Nanobody variants against a lipocalin-like domain-containing protein from Acidihalobacter

Target sequence: MRAWYRGFGLLGLLGALLLGGCAAHNPLLGQWTFERYSGGGDLGSVLGGLAAPFSKGTTVEFTSSTMIVSQGDQKSRIAVDHYDIKGNRVTVWLKSTPSVIRAETYVVSDDGQSISHELAGSGMNEVFTRKPGA

Starting nanobody, numbered sequentially along the chain: QVQLQESGGGLVQAGGSLRLSCAASGSIGSILAMGWYRQAPGKEREFVAAITRGGILIYADSVKGRFTISRDNAKNTVYLQMNSLKPEDTAVYYCAVFTFGLRIEFYWGQGTQVTVSS

Computed backbone of the complex, before any changes:
């Protein structure tokens, strides 16, 4: 059990209510559709070209507790340990296994309609757009 | 999950050679590419070389002609032969593995120190 996550979740919500509600906003929440790969130089171009046809139609959903990656009839659910929000930069901490936590950092566009995730310092980015209507 | 085991780093004089190895294990069925990045003190991590599942070789301009990447598919192992080493090649070298399931996933090794003395 992650004591700081439970404390963060409860205290964060209570703190936001006491401070007028703004502190709980997470612009990453919701559903996003894969748009393209970008960056990463020659490696990024090659990997993006290899992966992009298979990445079309992929969606990612962020909830308070789960990241859901979907394509066609395939789904992958990854538990969220917590979010760390610094303005338009949101880091999601994911429980890849019961004992392994990894981070993904997303930059949310000013209009909230696109996100960009750099693949672990590779220089290559995944770009998604917000799924309408969700 | 992918686990990476790097080896082959060390101290070498300028003009010398080293060979790095990285073996991947675990959930390796979807490996798209394997390669190497490096990070010198005070600098950002930079791409060095990679080889894709289909055999495409990619090199950073700074190492072309001096470094050769190769792969043993049976062992899921990538090698970096580093020749004509320069002091500027001094860095921690990280094995990198790119996998594809529903998205590209990226895994780092722990790194191995390469030090090139002048």
């Amino acid at each position: 059990m992650r004591a700081w996550y439970r404390g963060f979740g409860l205290l964060g919500l209570l703190g936001a209510l006491l401070l007028g509600g703004c502190a709980a906003h997470n612009p990453l929440l919701g559903q996003w559709t894969f748009e393209r790969y970008s960056g990463g130089g020659d490696l990024g171009s090659v990997l993006g070209g290899l992966a992009a046809p298979f990445s079309k139609g992929t969606t990612v959903e962020f909830t308070s507790s789960t990241m859901i990656v979907s394509q066609g009839d395939q789904k992958s659910r990854i538990a969220v340990d917590h979010y760390d929000i610094k303005g338009n930069r949101v880091t999601v901490w994911l429980k890849s296994t019961p004992s392994v936590i990894r981070a993904e950092t997303y930059v949310v566009s000013d209009d909230g309609q696109s996100i960009s995730h750099e693949l672990a310092g590779s220089g290559m980015n995944e770009v998604f757009t917000r799924k309408p209507g969700a | 999950q992918v686990q990476l085991q790097e080896s082959g780093g060390g101290l070498v004089q300028a003009g010398g050679s080293l060979r790095l190895s990285c073996a991947a294990s675990g959930s390796i069925g979807s490996i798209l590419a394997m390669g190497w990045y490096r990070q010198a003190p005070g600098k950002e991590r930079e791409f060095v070389a990679a080889i894709t599942r289909g055999g495409i070789l990619i090199y950073a301009d700074s190492v072309k002609g001096r470094f050769t990447i190769s792969r043993d598919n049976a062992k899921n192992t990538v090698y970096l032969q580093m020749n004509s080493l320069k002091p500027e090649d001094t860095a921690v070298y990280y094995c990198a593995v790119f996998t594809f399931g529903l998205r590209i996933e990226f895994y780092w090794g722990q790194g191995t120190q390469v030090t090139v003395s002048s």

All structures and outcomes were computed predictions, not assay measurements.

The first variant put valine in place of Phe100 and glutamine in place of Gly101, in the binder's CDR3 loop. Phe100 had rested on target Ala51 and Phe54, while Gly101 had no lasting contact. The mutant was predicted to bind more avidly than the starting design. Val100 kept both contacts and Gln101 grazed Phe54. Nearby CDR3 backbone gained hydrogen bonds to target Ser55 and Tyr37, suggesting a better-seated loop. This variant became the parent.

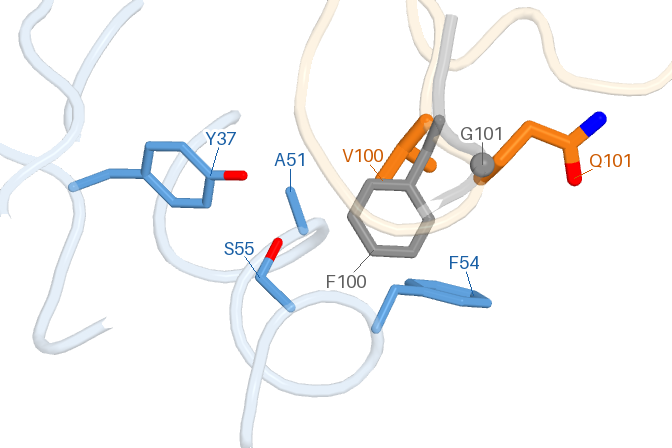
Valine and glutamine in place of Phe100 and Gly101, with old side chains gray, new ones orange, and target Tyr37, Ala51, Phe54 and Ser55 blue. Throughout, dashed lines are the polar contacts of just the one model drawn; some don't hold up in repeat predictions, and the text doesn't count them.

Next came arginine in place of Leu102 and histidine in place of Phe106, both in CDR3. Leu102 had touched target Gln71 and hydrogen-bonded through its backbone to Ser55; Phe106 had touched target Ser122. The modelled interaction roughly matched the parent's. Arg102 lost the bond to Ser55's backbone but bonded to target Ser76, and His106 reached target Leu119 and Ala120. Gains and losses may have cancelled, and the parent was kept.

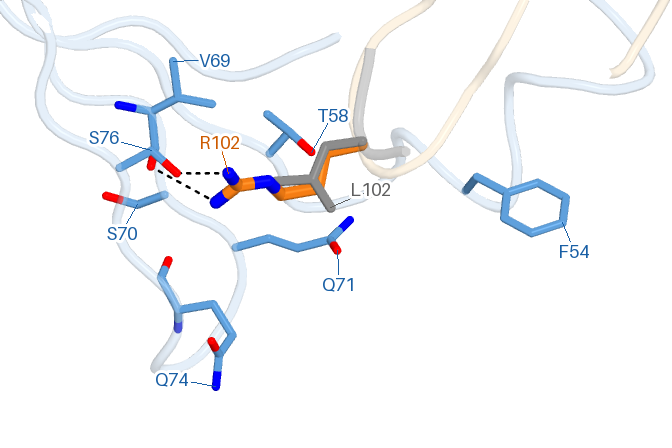
Arginine in place of Leu102, near target Val69, Gln71 and Ser76.

Valine in place of Leu102 was paired with lysine in place of its CDR3 neighbour Arg103. Beside Leu102's link to target Ser55, Arg103 had formed salt bridges with target Glu104 and Glu126 and hydrogen bonds with target Tyr106 and His117. The pair greatly impaired predicted binding and was dropped. Lys103 held only the Glu126 bridge, and Val102 lost Ser55. Lysine's amine probably could not span the partners of arginine's broad guanidinium group, though valine may have shared the blame.

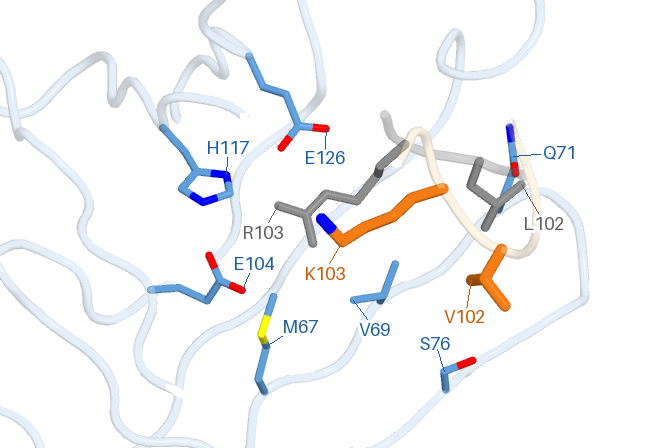
Lysine and valine in place of Arg103 and Leu102, near target Gln71, Glu104, His117 and Glu126.

Alanine in place of Arg103 came with valine in place of Ile104. Arg103 had held the target's glutamates, while Ile104, also in CDR3, had lain against target Tyr37, Leu47, Ala51 and Leu119. The binder ended up binding far worse in the prediction, so the parent stood. Ala103 made no stable contact, Val104 lost its backbone bond to Tyr37, and the binder shifted on the target. Emptying the arginine's site was a plausible cause, although it was not tested alone.

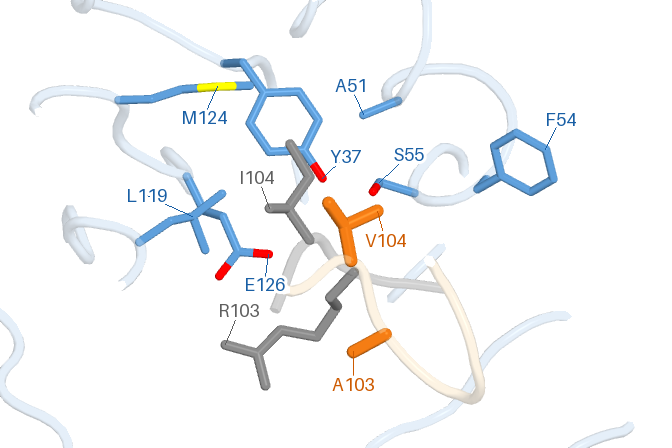
Alanine and valine in place of Arg103 and Ile104, near target Tyr37, Ala51, Leu119 and Glu126.

Another variant had glutamine in place of Leu102 and leucine in place of Arg103, changing the residues that engaged target Ser55, Gln71 and the glutamates. Judged against the parent, it conferred essentially no change in computed binding and was not adopted. Gln102 preserved the Ser55 and Gln71 contacts. Leu103 lay against target Phe34, Thr58, Glu126 and Phe128, and the backbone of binder Ile104 bonded to Glu126. Nonpolar packing and the new bond apparently made up for the missing salt bridges.

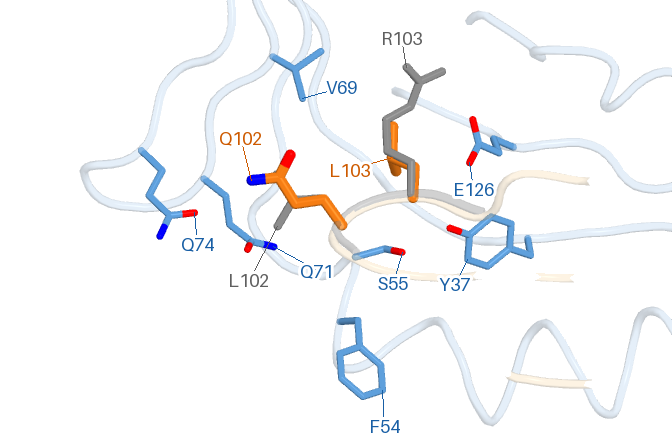
Leucine and glutamine in place of Arg103 and Leu102, near target Ser55, Gln71 and Glu126.

The same positions then received isoleucine in place of Leu102, the partner of target Ser55, and tyrosine in place of Arg103, the partner of the glutamates. This mutant was expected to bind far less avidly than the parent and was set aside. Ile102 moved to target Val69, Ser76 and Ile78, while Tyr103 hydrogen-bonded to target Arg102 and Glu104. These contacts seemingly could not repay the loss of both the Ser55 bonds and the salt bridges.

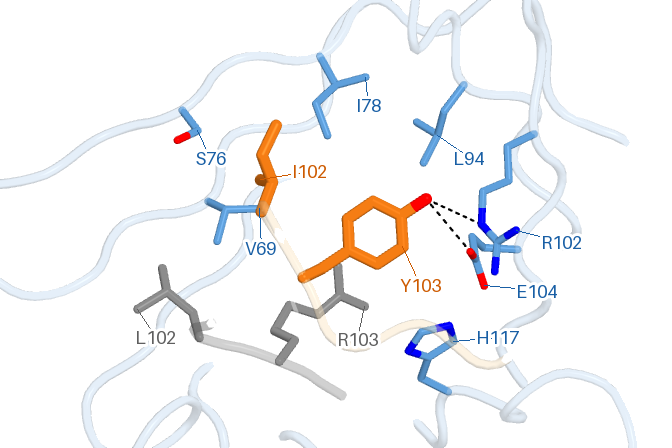
Tyrosine and isoleucine in place of Arg103 and Leu102, near target Val69, Ile78, Arg102 and Glu104.

Asparagine in place of Leu102 was combined with arginine in place of Ile104. The leucine had bonded to target Ser55, and the isoleucine had sat among target Tyr37, Leu47, Ala51 and Leu119. The predicted interaction was far weaker than that of the parent, which stayed. Asn102 bonded only to target Ser76, while Arg104 reached target Ser55, Thr58 and Glu126. The backbone bonds to Ser55 and Tyr37 were gone, and the new side-chain bonds were probably poor substitutes.

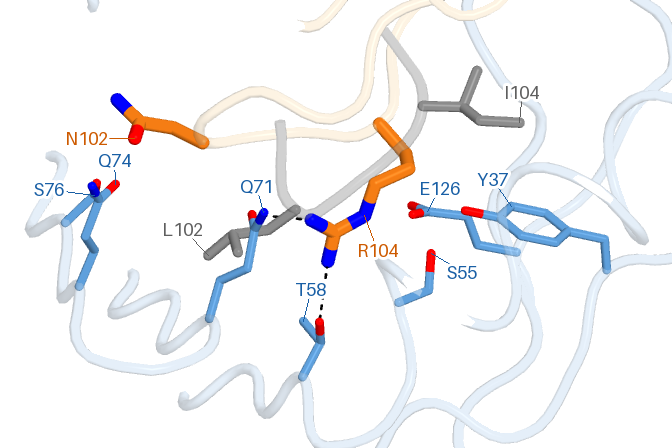
Arginine and asparagine in place of Ile104 and Leu102, near target Tyr37, Ser55, Ser76 and Glu126.

The following variant carried tyrosine in place of Leu32 in CDR1 and isoleucine in place of Phe98 in CDR3. Leu32 had touched target Leu47 and Leu50, and Phe98 target Leu43, Leu47 and Ser122. The replacements impaired modelled binding and were discarded. Tyr32 met target Leu50 and Phe54, Ile98 retained only Leu47, and binder Leu102 lost its bond to the backbone of target Ser55. Thinner coverage of the target's helical leucines may have been responsible.

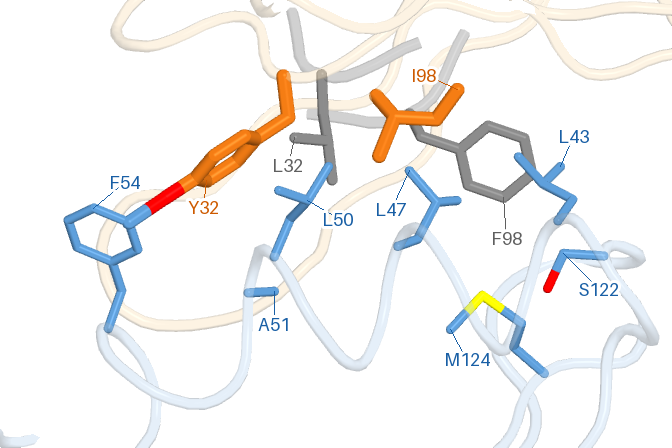
Tyrosine and isoleucine in place of Leu32 and Phe98, near target Leu43, Leu47, Leu50 and Phe54.

Tyrosine in place of Leu32 was tried again with alanine in place of Phe98, both old residues having rested on those target leucines. By prediction, the binder ended up binding worse than the parent, which was retained. Tyr32 touched only target Leu50, and Ala98 only target Leu47. Both this variant and the previous one added tyrosine and removed the phenyl ring, so either change could have caused the loss.

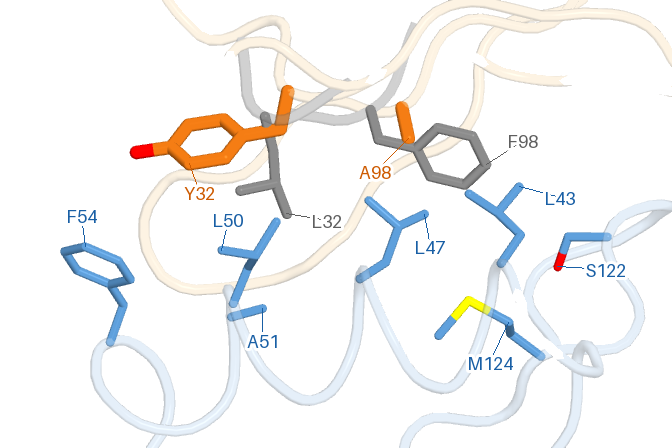
Alanine and tyrosine in place of Phe98 and Leu32, near target Leu43, Leu47, Leu50 and Ser122.

Tryptophan in place of Leu32 was joined by isoleucine in place of Ala50 in CDR2. Leu32 had contacted target Leu47 and Leu50, whereas Ala50 had only brushed target Leu43. Against the parent, the pair conferred no clear change in predicted binding and was not kept. Trp32 added target Ala51 and Phe54, and Ile50 reached Leu47, but binder Tyr37 and Ile58 came away from Leu43. Packing seemed to have been redistributed without net benefit.

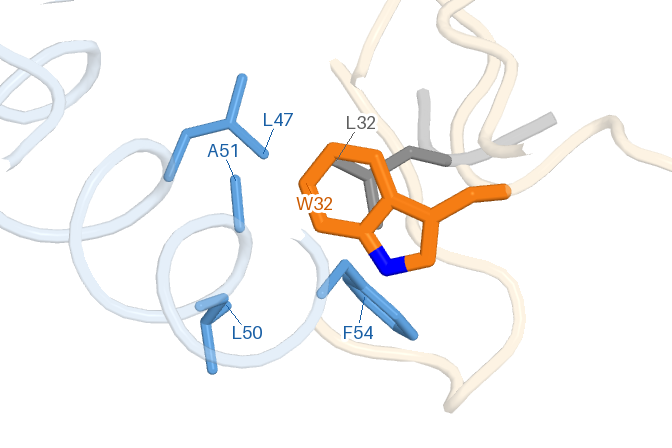
Tryptophan in place of Leu32, near target Leu47, Leu50, Ala51 and Phe54.

Methionine in place of Leu102 came with alanine in place of Ile104. Leu102 had engaged target Ser55 and Gln71, and Ile104 target Tyr37, Leu47, Ala51 and Leu119. The mutant was predicted to bind more avidly than the parent. Met102 lay along target Val69, Ser70, Gln71 and Gln74, with backbone bonds to Ser55 and Thr58. Ala104 kept the Tyr37 bond, and binder Phe98 gained target Ala51 and Met124. Flexible methionine may have fitted the target's strands while alanine made room for Phe98. This became the parent.

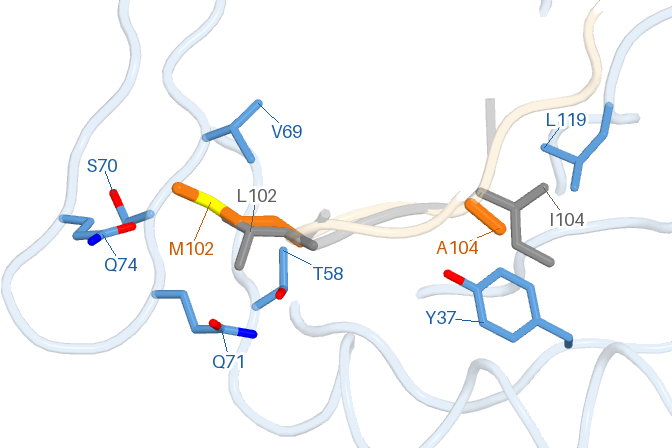
Methionine and alanine in place of Leu102 and Ile104, near target Tyr37, Thr58, Val69 and Gln71.

That parent received methionine in place of Ile58 in CDR2 and tyrosine in place of Phe106. Ile58 had touched target Leu43 and Val46, and Phe106 target Leu47, Leu119, Ser122 and Met124. The computed interaction was stronger than the parent's, and both replacements were carried forward. Met58 added target Asp42, while binder Tyr106 lost Leu47 and showed no new hydrogen bond. Methionine's reach may have helped, but the contacts did not clearly explain the gain.

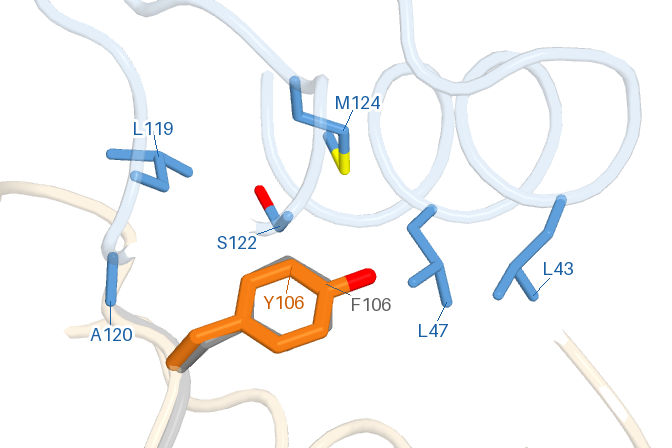
Tyrosine in place of Phe106, near target Leu119, Ser122 and Met124.

Leucine in place of Phe98 was then paired with proline in place of Arg103. Phe98 had covered target Leu47, Ala51 and Met124, and Arg103 had bridged the target's glutamates. The replacements severely impaired predicted binding and were dropped. No reliable binding arrangement emerged, so new contacts could not be assigned. Proline removes the charge and restricts the backbone, which might have distorted CDR3, but leucine's share was unknown.

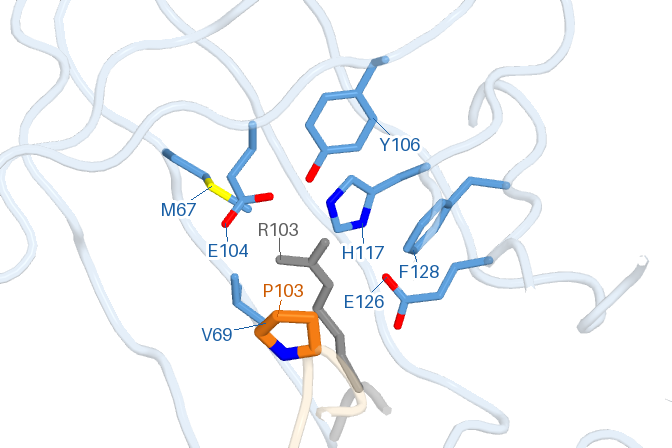
Proline in place of Arg103, shown with target Glu104, Tyr106, His117 and Glu126.

Leucine in place of Met102 accompanied leucine in place of Arg103. Met102 had bonded to target Ser55 and Thr58 and lain along Val69 to Gln71; Arg103 had held its polar network. Judged against the parent, the pair conferred diminished binding in the model and was not retained. Leu102 lost Thr58 and Ser70, while Leu103 traded the salt bridges for packing against target Thr58, Val69, Glu126 and Phe128. Since Leu103 had been tolerated earlier beside glutamine, losing methionine or the changed surroundings may have mattered.

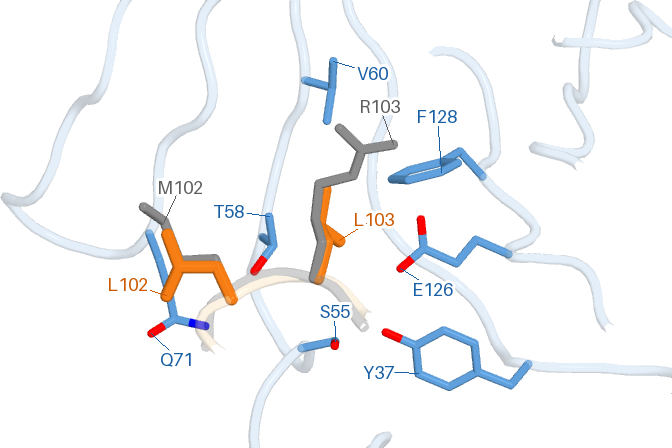
Leucines in place of Arg103 and Met102, near target Ser55, Thr58, Glu126 and Phe128.

Lysine in place of Thr52 in CDR2 came with leucine in place of Phe98. Thr52 had touched target Leu50, and Phe98 target Leu47, Ala51 and Met124. The binder ended up with far worse predicted binding, and the parent remained. Lys52 touched target Val46 and Leu50, Leu98 kept only Leu47, and binder Val100 lost Ala51. Reduced packing, a charge beside nonpolar residues, or both could have accounted for this.

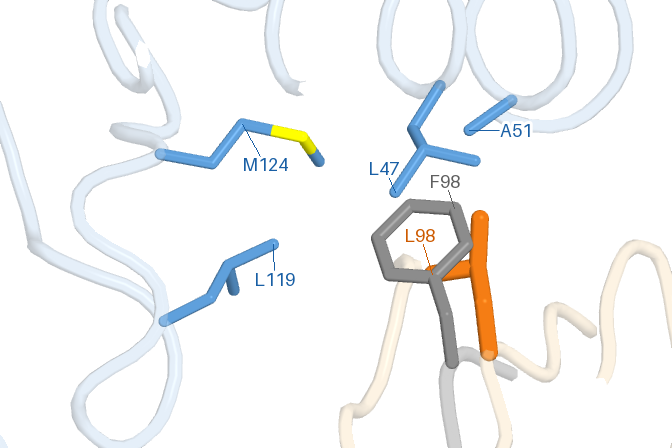
Leucine in place of Phe98, near target Leu47, Ala51, Leu119 and Met124.

The best design overall carried Met58, Val100, Gln101, Met102, Ala104 and Tyr106. It had a confidently modelled interface and was predicted to bind far better than the start.

Final sequence: QVQLQESGGGLVQAGGSLRLSCAASGSIGSILAMGWYRQAPGKEREFVAAITRGGILMYADSVKGRFTISRDNAKNTVYLQMNSLKPEDTAVYYCAVFTVQMRAEYYWGQGTQVTVSS

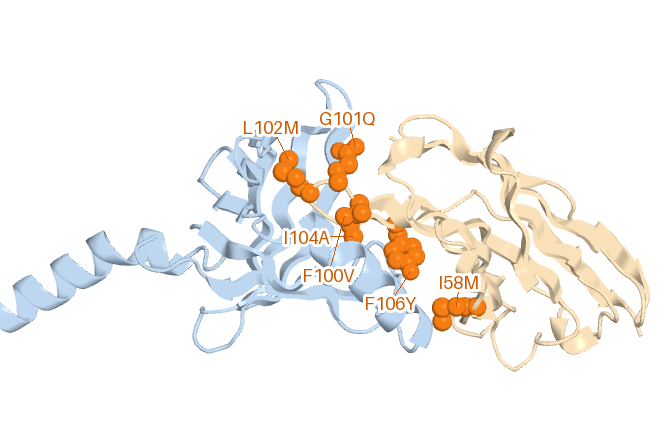
The final complex, with the target pale blue, the binder pale orange and side chains that differ from the start as orange spheres.

The predictions favored nonpolar cover for the target's helical Leu43, Val46, Leu47, Leu50, Ala51 and Phe54, supplied mainly by binder Leu32, Met58, Phe98 and Val100, with framework Tyr37 and Phe47. Every variant lacking Phe98 fared worse, though each carried a second replacement. Aromatic binder Tyr106 and Trp108 covered the target's stretch from Leu119 to Met124.

Within CDR3, the predictions favored backbone hydrogen bonds to target Ser55, Thr58 and Tyr37, best achieved with flexible methionine at binder position 102 together with small alanine at 104. Arginine at 103 suited target Glu104, Glu126, Tyr106 and His117, although leucine was tolerated in one setting. The combinations they disfavored included valine, isoleucine or asparagine at 102, all of which lost that position's Ser55 bonds, as well as lysine, alanine, tyrosine or proline at 103, arginine at 104, tyrosine at 32 and lysine at 52. Because replacements came in pairs, these preferences apply most firmly to the combinations tried.